# A nanobody against a Cellulomonas metallo-beta-lactamase domain

The starting design is a nanobody that sits across a helix, a strand and nearby loops of its target, a metallo-beta-lactamase domain-containing protein from Cellulomonas. Every structure and binding outcome here comes from computation, not experiment.

Target sequence: MIDPAVTAREVDGLTAAIRSRGWTPVAVWSTHAHWDHVLDGPALAHLPRWSAGVPATDRETLAAERDADPELARSGEPPAPVAAAATDFPRRSPGALDWPGPTVQVLVHAAHARPHTALFLPDAGALVAGDMLSDVEIPLLDLSADDPVGDYLSALGLLEATGASVVVPGHGHVGSDLGRRLAADRAYLSALVDGVETTDDRCALPWTAAAHAAHRDAVGR

Starting nanobody: QVQLVESGGGLVQAGGSLRLSCAASGFTFSDYLVRWYRQAPGKEREWVAAIFPDGDQTYYADSVKGRFTISRDNAKNTVYLQMNSLKPEDTAVYYCNVIEINTLEPNEEYWGQGTQVTVSA

Predicted complex (target, then binder):
């Protein structure tokens, strides 16, 4: 299970759906250290939690960030608990997960968060992108980094090299349009760097509009 | 001092074959994802093929699948692109690129200078 949901009911519902298919969850993956990607549930708490060297973050700090989120607070739903810190994932070879399931290539990068991971399943041609390649969000930069645009462009190149036929973003919809998503994200970043007004419709949401304004202040200046 | 040098470009008739080489120096080549890109006149640079450090994981753009084969020789710090059944649409400058993977630091990336491939009708 990769980056489970944020409310106790959502996490329980996902766990029940997995078991109703006759599947047994064996591990939980955190793609990066943001509060919405490190949540847990009673049926998951006994499983190993893996990441690619995500630093242990204070659980009280993560819980405070979760509890401060206005969308979650407005939902009226009990939030999912903050998980225990992830351990580094077991490696069969450089970048390959050591587990009994299908081959998983782990792609570690610094776009949006440091570190951040994508999981490529070559047998299925499926790329689980984390907070990358969304059809509904613009590239969300790590503005604390020395070169947030360069970091993001490098990560897009890693994801491109998979040639994935299926893209599973952390936010948005599953698609078969890797090339189009890459082109859209590159066009957004190019306009940002050149100081040109973006035409990207993904800026229309309140949080993406706010993120875009912050990007212009940090990069376009 | 990091260097990537492409070679093996040239003029070839449609249906012909070329083998590109990318020789690397100044770093541990075996820790890098190696990619080939190409850029036709007036077009954006496009990804062509990739090979992972273990050498068994190869991926291709749809436009070249079944015609192009990427391989690597880590002992020689060299990557090859075998291009078969070449078409006029394959005419471009071909660039070798390397990027470090599975690091907690920013991924180091290097580009070659390119080699011209021209496919005549």
């Amino acid at each position: 299970m990769i980056d489970p949901a944020v409310t106790a009911r959502e996490v329980d519902g996902l766990t029940a759906a997995i078991r109703s298919r006759g599947w047994t969850p064996v591990a939980v993956w955190s793609t990066h250290a943001h509060w919405d990607h490190v949540l847990d549930g009673p049926a998951l708490a006994h499983l190993p939690r893996w990441s690619a060297g995500v630093p242990a973050t204070d659980r009280e700090t993560l819980a405070a960030e979760r509890d401060a989120d206005p969308e979650l607070a407005r939902s009226g739903e009990p939030p999912a608990p903050v998980a225990a810190a992830a351990t580094d994932f077991p490696r069969r070879s450089p970048g390959a997960l050591d587990w009994p399931g299908p081959t998983v290539q782990v792609l570690v990068h610094a776009a949006h968060a440091r570190p951040h991971t994508a999981l490529f399943l070559p047998d299925a041609g499926a790329l689980v992108a984390g907070d990358m390649l969304s059809d509904v969000e613009i590239p969300l930069l790590d503005l604390s980094a020395d070169d947030p645009v360069g970091d993001y462009l490098s990560a897009l190149g890693l994801l491109e090299a998979t040639g994935a036929s299926v893209v599973v973003p952390g936010h948005g919809h599953v698609g078969s349009d890797l090339g189009r998503r890459l082109a859209a994200d590159r066009a957004y970043l190019s306009a940002l760097v050149d100081g040109v007004e973006t035409t990207d419709d993904r800026c229309a949401l309140p949080w993406t509009a706010a993120a875009h304004a912050a990007h212009r202040d940090a990069v376009g200046r | 001092q990091v260097q990537l040098v492409e070679s093996g470009g040239g003029l070839v008739q449609a249906g012909g074959s070329l083998r590109l080489s990318c020789a690397a120096s100044g770093f541990t080549f075996s820790d890098y994802l190696v990619r080939w890109y190409r850029q036709a006149p007036g077009k954006e640079r496009e990804w062509v093929a990739a090979i992972f450090p273990d050498g068994d994981q190869t991926y291709y753009a749809d436009s070249v699948k079944g015609r192009f084969t990427i391989s690597r020789d880590n002992a020689k710090n060299t990557v090859y692109l075998q291009m078969n059944s070449l078409k006029p649409e394959d005419t471009a400058v071909y660039y070798c690129n390397v990027i470090e993977i599975n690091t907690l630091e920013p991924n180091e990336e290097y580009w070659g200078q390119g080699t011209q491939v021209t496919v005549s009708a």

Residues are numbered sequentially along each chain, not by an antibody scheme. Along the target helix, the binder's R35 hydrogen-bonds to the G157 backbone, while its W47 and A50 rest against A161. In CDR2, F52 lies on target Q105 and L107, and Y59 covers target F120, P122 and T162. CDR3 runs from the helix at target S154 past the strand at V108 to the loop holding R114 and P115. Each round modifies the running best and is compared with it.

1. What does I101Y do? In CDR3, the binder's I101 only grazes target L158. Prediction: the replacement strengthens binding greatly, and it joins the running best. The tyrosine lies against target G95 and hydrogen-bonds to Q105 and the V106 backbone. Binder N102 also gains bonds to the target backbone, although binder Q57 loses its bond to Q105. Glycine leaves the backbone exposed, which probably suits a flat ring.

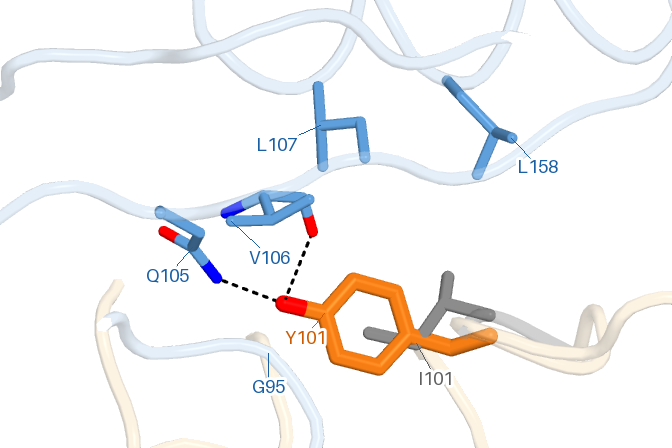
I101Y near target G95, Q105, V106 and L158, with the old side chain gray, the new one orange and target residues blue. In every panel, a dashed line is a polar contact in that particular model; only those that persist from model to model count as bonds in the text.

2. How does I99L fare? The binder's I99, also in CDR3, lightly touches S154 and L158 on the target helix. Prediction: the effect is strongly negative, and isoleucine stays. No reliable binding pose emerges. Such light contacts do not explain this, but isoleucine's branching near the backbone may help shape the loop.

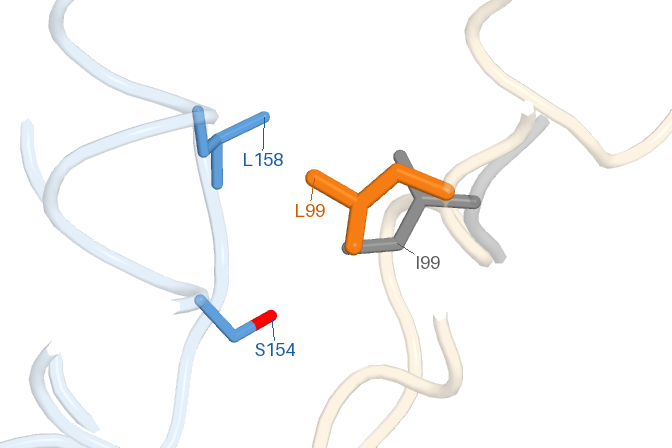
I99L beside target S154 and L158.

3. What happens with F52L and P106F together? The binder's F52 rests on target Q105, L107 and A161, while its P106 brushes target R114 and D151. Prediction: binding weakens sharply, so neither is kept. The complex cannot be modelled with confidence. Losing a broad ring in CDR2 or a stiffening proline in CDR3 could be responsible, and the pair cannot be separated.

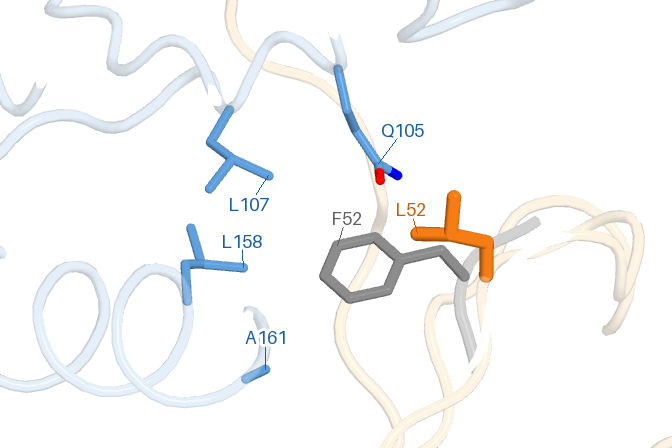
F52L, overlaid on the earlier pose, near target Q105, L107, L158 and A161.

4. What about I99Y? This again replaces the binder isoleucine that skims target S154 and L158. Prediction: the effect is heavily negative, and the running best stands. The nanobody's placement becomes uncertain. Since both leucine and tyrosine fare badly, the position seems to depend on isoleucine's particular shape.

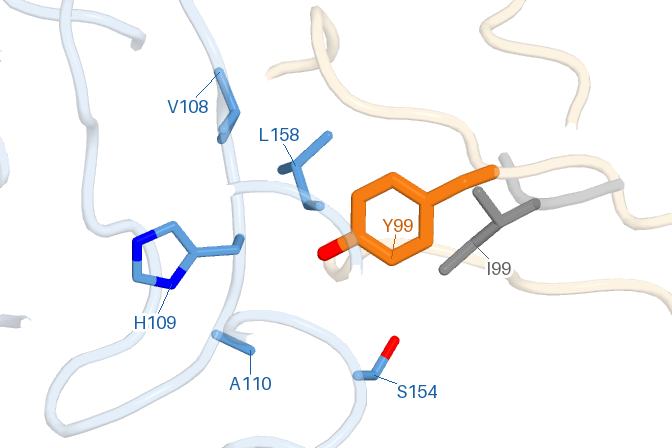
I99Y among target V108, H109, S154 and L158.

5. How does N102G affect the interface? In CDR3, the binder's N102 hydrogen-bonds to the backbone of target P94, V106 and V108, and also leans on V108. Prediction: binding is much weaker, so asparagine remains. No dependable pose is found. Glycine removes an amide suited to pairing with exposed backbone, and it may also loosen the loop.

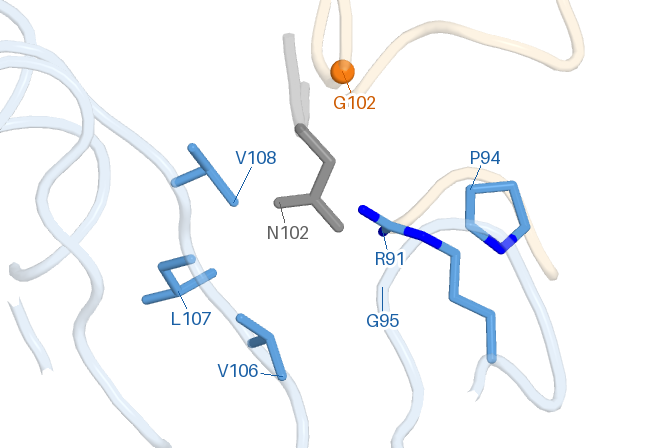
N102G, overlaid on the earlier pose, near target P94, V106 and V108.

6. What comes of pairing A50Y with N107Y? The binder's A50 in CDR2 sits against target A161, and its N107 in CDR3 makes glancing contact with target V108, H109, S154 and L158. Prediction: the pair weakens binding severely and is dropped. The model settles on no convincing arrangement. Either added ring might crowd the helix, but neither is tested alone.

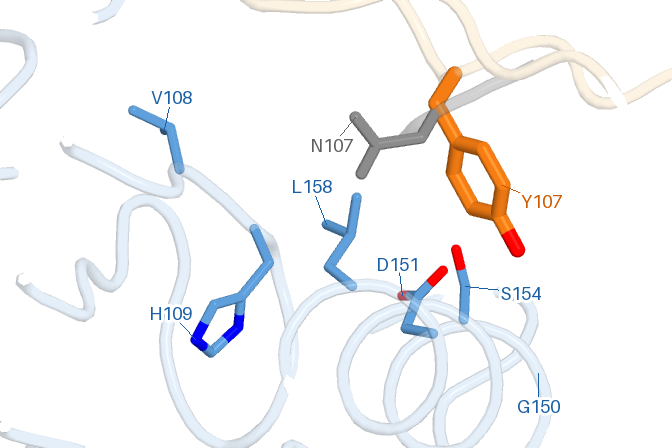
N107Y, overlaid on the earlier pose, near target V108, H109, S154 and L158.

7. What do Y59W and L104T do together? The binder's Y59 hydrogen-bonds to target Q105 and covers F120, P122, A161 and T162, while its L104 lies on target G53 and P115. Prediction: the effect is steeply negative, and both are discarded. There is no trustworthy pose to inspect. Tryptophan may be too bulky, or threonine may give up useful nonpolar contact.

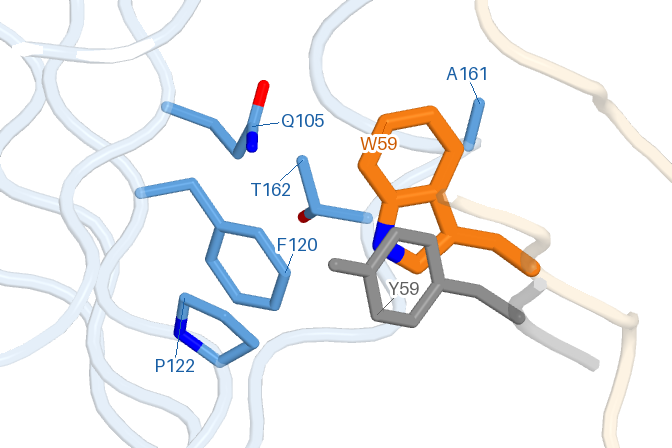
Y59W near target Q105, F120, P122, A161 and T162.

8. Does T103S make a difference? The binder's T103, in CDR3, has only faint contact with target V108. Prediction: it weakens binding substantially, and threonine is retained. Serine touches V108 just as faintly, but other contacts shift. Binder Y101 gains contact with target L107 and V108 while losing its bond to V106, and binder N102 loses its bond to V108. The contacts give no clear cause, though threonine's methyl group may steady the loop.

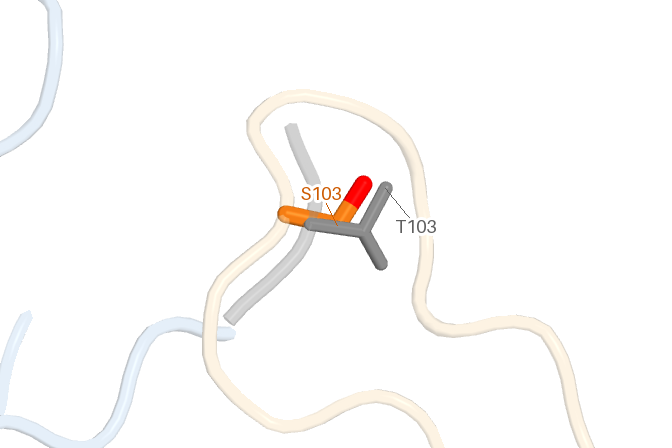
T103S, with no target residue near enough to be drawn.

9. What is the effect of Y101H? The binder's Y101 lies on target G95 and hydrogen-bonds to Q105 and the V106 backbone. Prediction: binding weakens markedly, so tyrosine stays. The pose is no longer well defined. Histidine's smaller, more polar ring probably covers this surface less well.

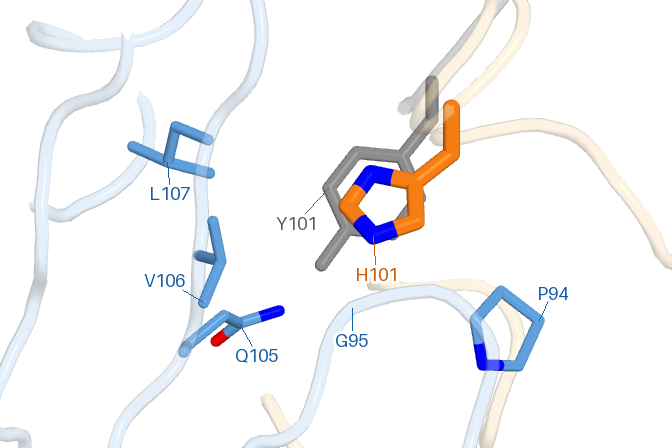
Y101H, overlaid on the earlier pose, near target P94, G95, Q105 and V106.

10. And Y101R? This replaces the same binder tyrosine, with its contacts to target G95, Q105 and V106. Prediction: the effect is again strongly negative, leaving the running best unchanged. No credible pose appears. Arginine can donate hydrogen bonds, but a flexible, charged chain seems a poor substitute for the ring.

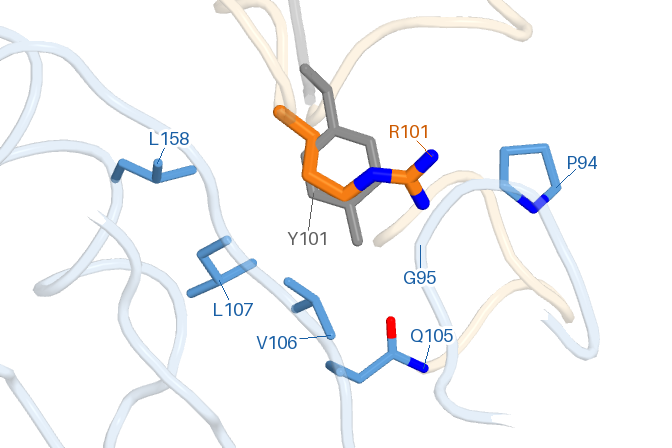
Y101R near target P94, G95, Q105 and V106.

11. How does Y59T fare? In CDR2, the binder's Y59 bonds to target Q105 and spreads over F120, P122, A161 and T162. Prediction: binding strengthens, and this becomes the running best. Threonine keeps contact with target F120 and T162 and hydrogen-bonds to the A161 backbone. Binder R35, Q57 and Y101 gain packing on target A161, P122 and L107 respectively, though A50 leaves A161 and Y101 loses its bonds to Q105 and V106. A short hydroxyl-bearing side chain may let the nanobody settle better against the helix end.

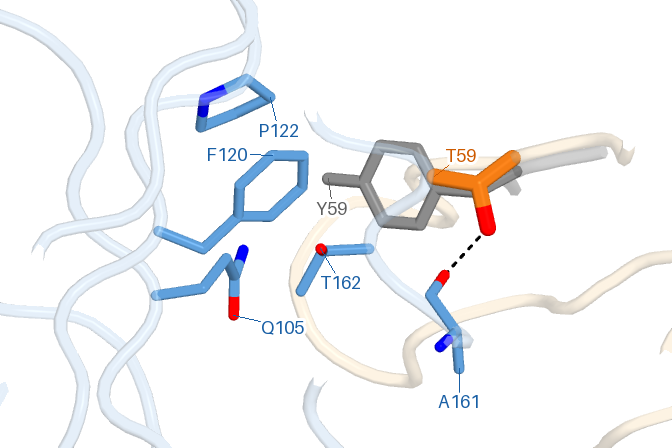
Y59T near target Q105, F120, P122, A161 and T162.

12. What does Y101F change? The binder's Y101 now rests on target G95 and L107, and its backbone hydrogen-bonds to that of V108. Prediction: binding is about the same, and the running best keeps tyrosine. Phenylalanine preserves the packing on G95 and L107, though the backbone bond is no longer seen. In this setting, the six-membered ring appears to matter more than the hydroxyl.

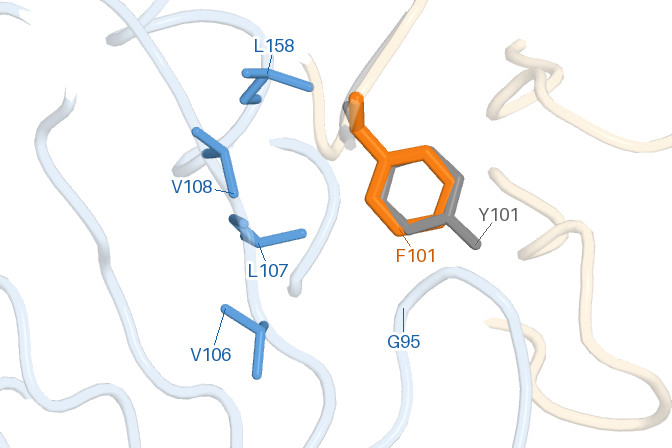
Y101F near target G95, L107 and V108.

13. What follows from L33G? In CDR1, the binder's L33 just reaches target L158 and A161. Prediction: the replacement weakens binding considerably and is set aside. The model cannot place the nanobody reliably. The sparse contacts do not account for this, but leucine may support the neighboring binder loops.

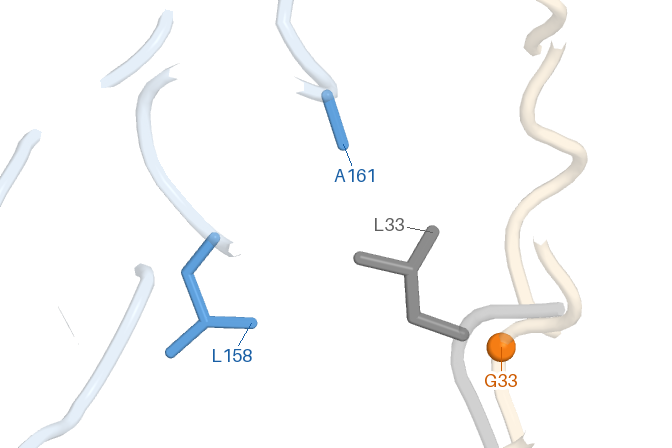
L33G, overlaid on the earlier pose, near target L158 and A161.

14. What happens when D54F accompanies Q57I? In CDR2, the binder's D54 touches target G95 and hydrogen-bonds to S93 and the backbone of G95 and A96, while its own backbone bonds to Q105. Binder Q57 rests on target P122. Prediction: the effect is positive, and both enter the running best. F54 lies over target G95, A96 and Q105, and I57 keeps the contact with P122. Binder A50 regains target A161, while Y101 loses L107. Nonpolar packing may repay the lost hydrogen bonds, but neither replacement can be credited alone.

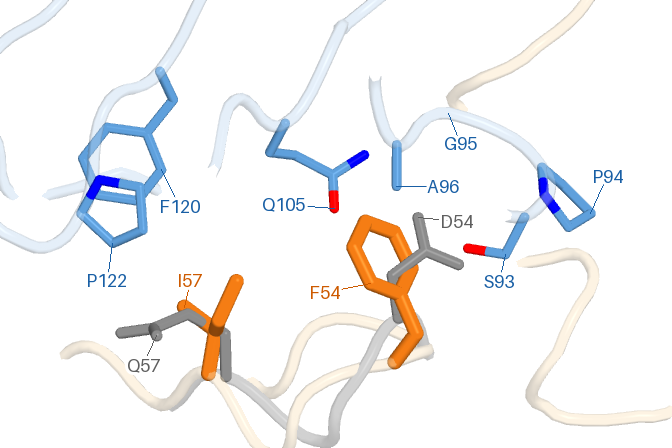
D54F and Q57I near target S93, G95, A96, Q105 and P122.

The best design overall carries D54F, Q57I, Y59T and I101Y. It is predicted to bind far more strongly than the start, with a confidently modelled interface.

Final nanobody: QVQLVESGGGLVQAGGSLRLSCAASGFTFSDYLVRWYRQAPGKEREWVAAIFPFGDITTYADSVKGRFTISRDNAKNTVYLQMNSLKPEDTAVYYCNVIEYNTLEPNEEYWGQGTQVTVSA

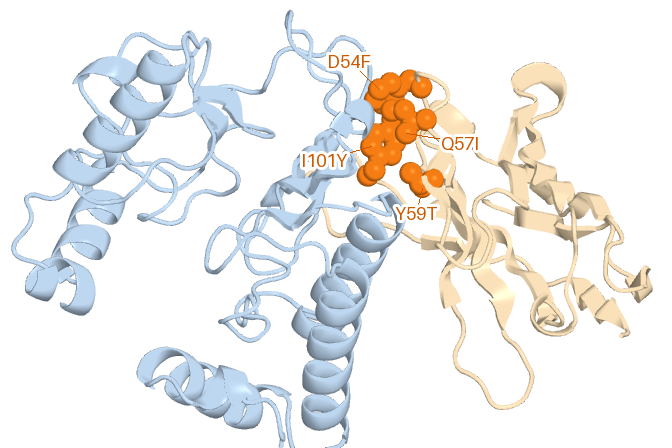
The whole final complex, with the target pale blue, the binder pale orange and side chains that differ from the start as orange spheres.

For this target, the predictions favor a six-membered aromatic ring at binder position 101, over the target's G95 loop, and a compact threonine at 59, beside target F120, A161 and T162. They also favor F54 and I57 as a pair, covering that loop and target P122, and a polar N102, which finally bonds to target R91. Binder R35, W47, A50 and F52 hold the helix around target A161, while L104, E105 and P106 meet the loop at R114 and P115, with E105 forming a salt bridge to R114.

The predictions argue against histidine or arginine at binder position 101, glycine at 33 or 102, and the pairs F52L with P106F, A50Y with N107Y, and Y59W with L104T. They also favor leaving the binder's I99 and T103 alone, since even conservative replacements at these lightly touching positions are computed to be costly.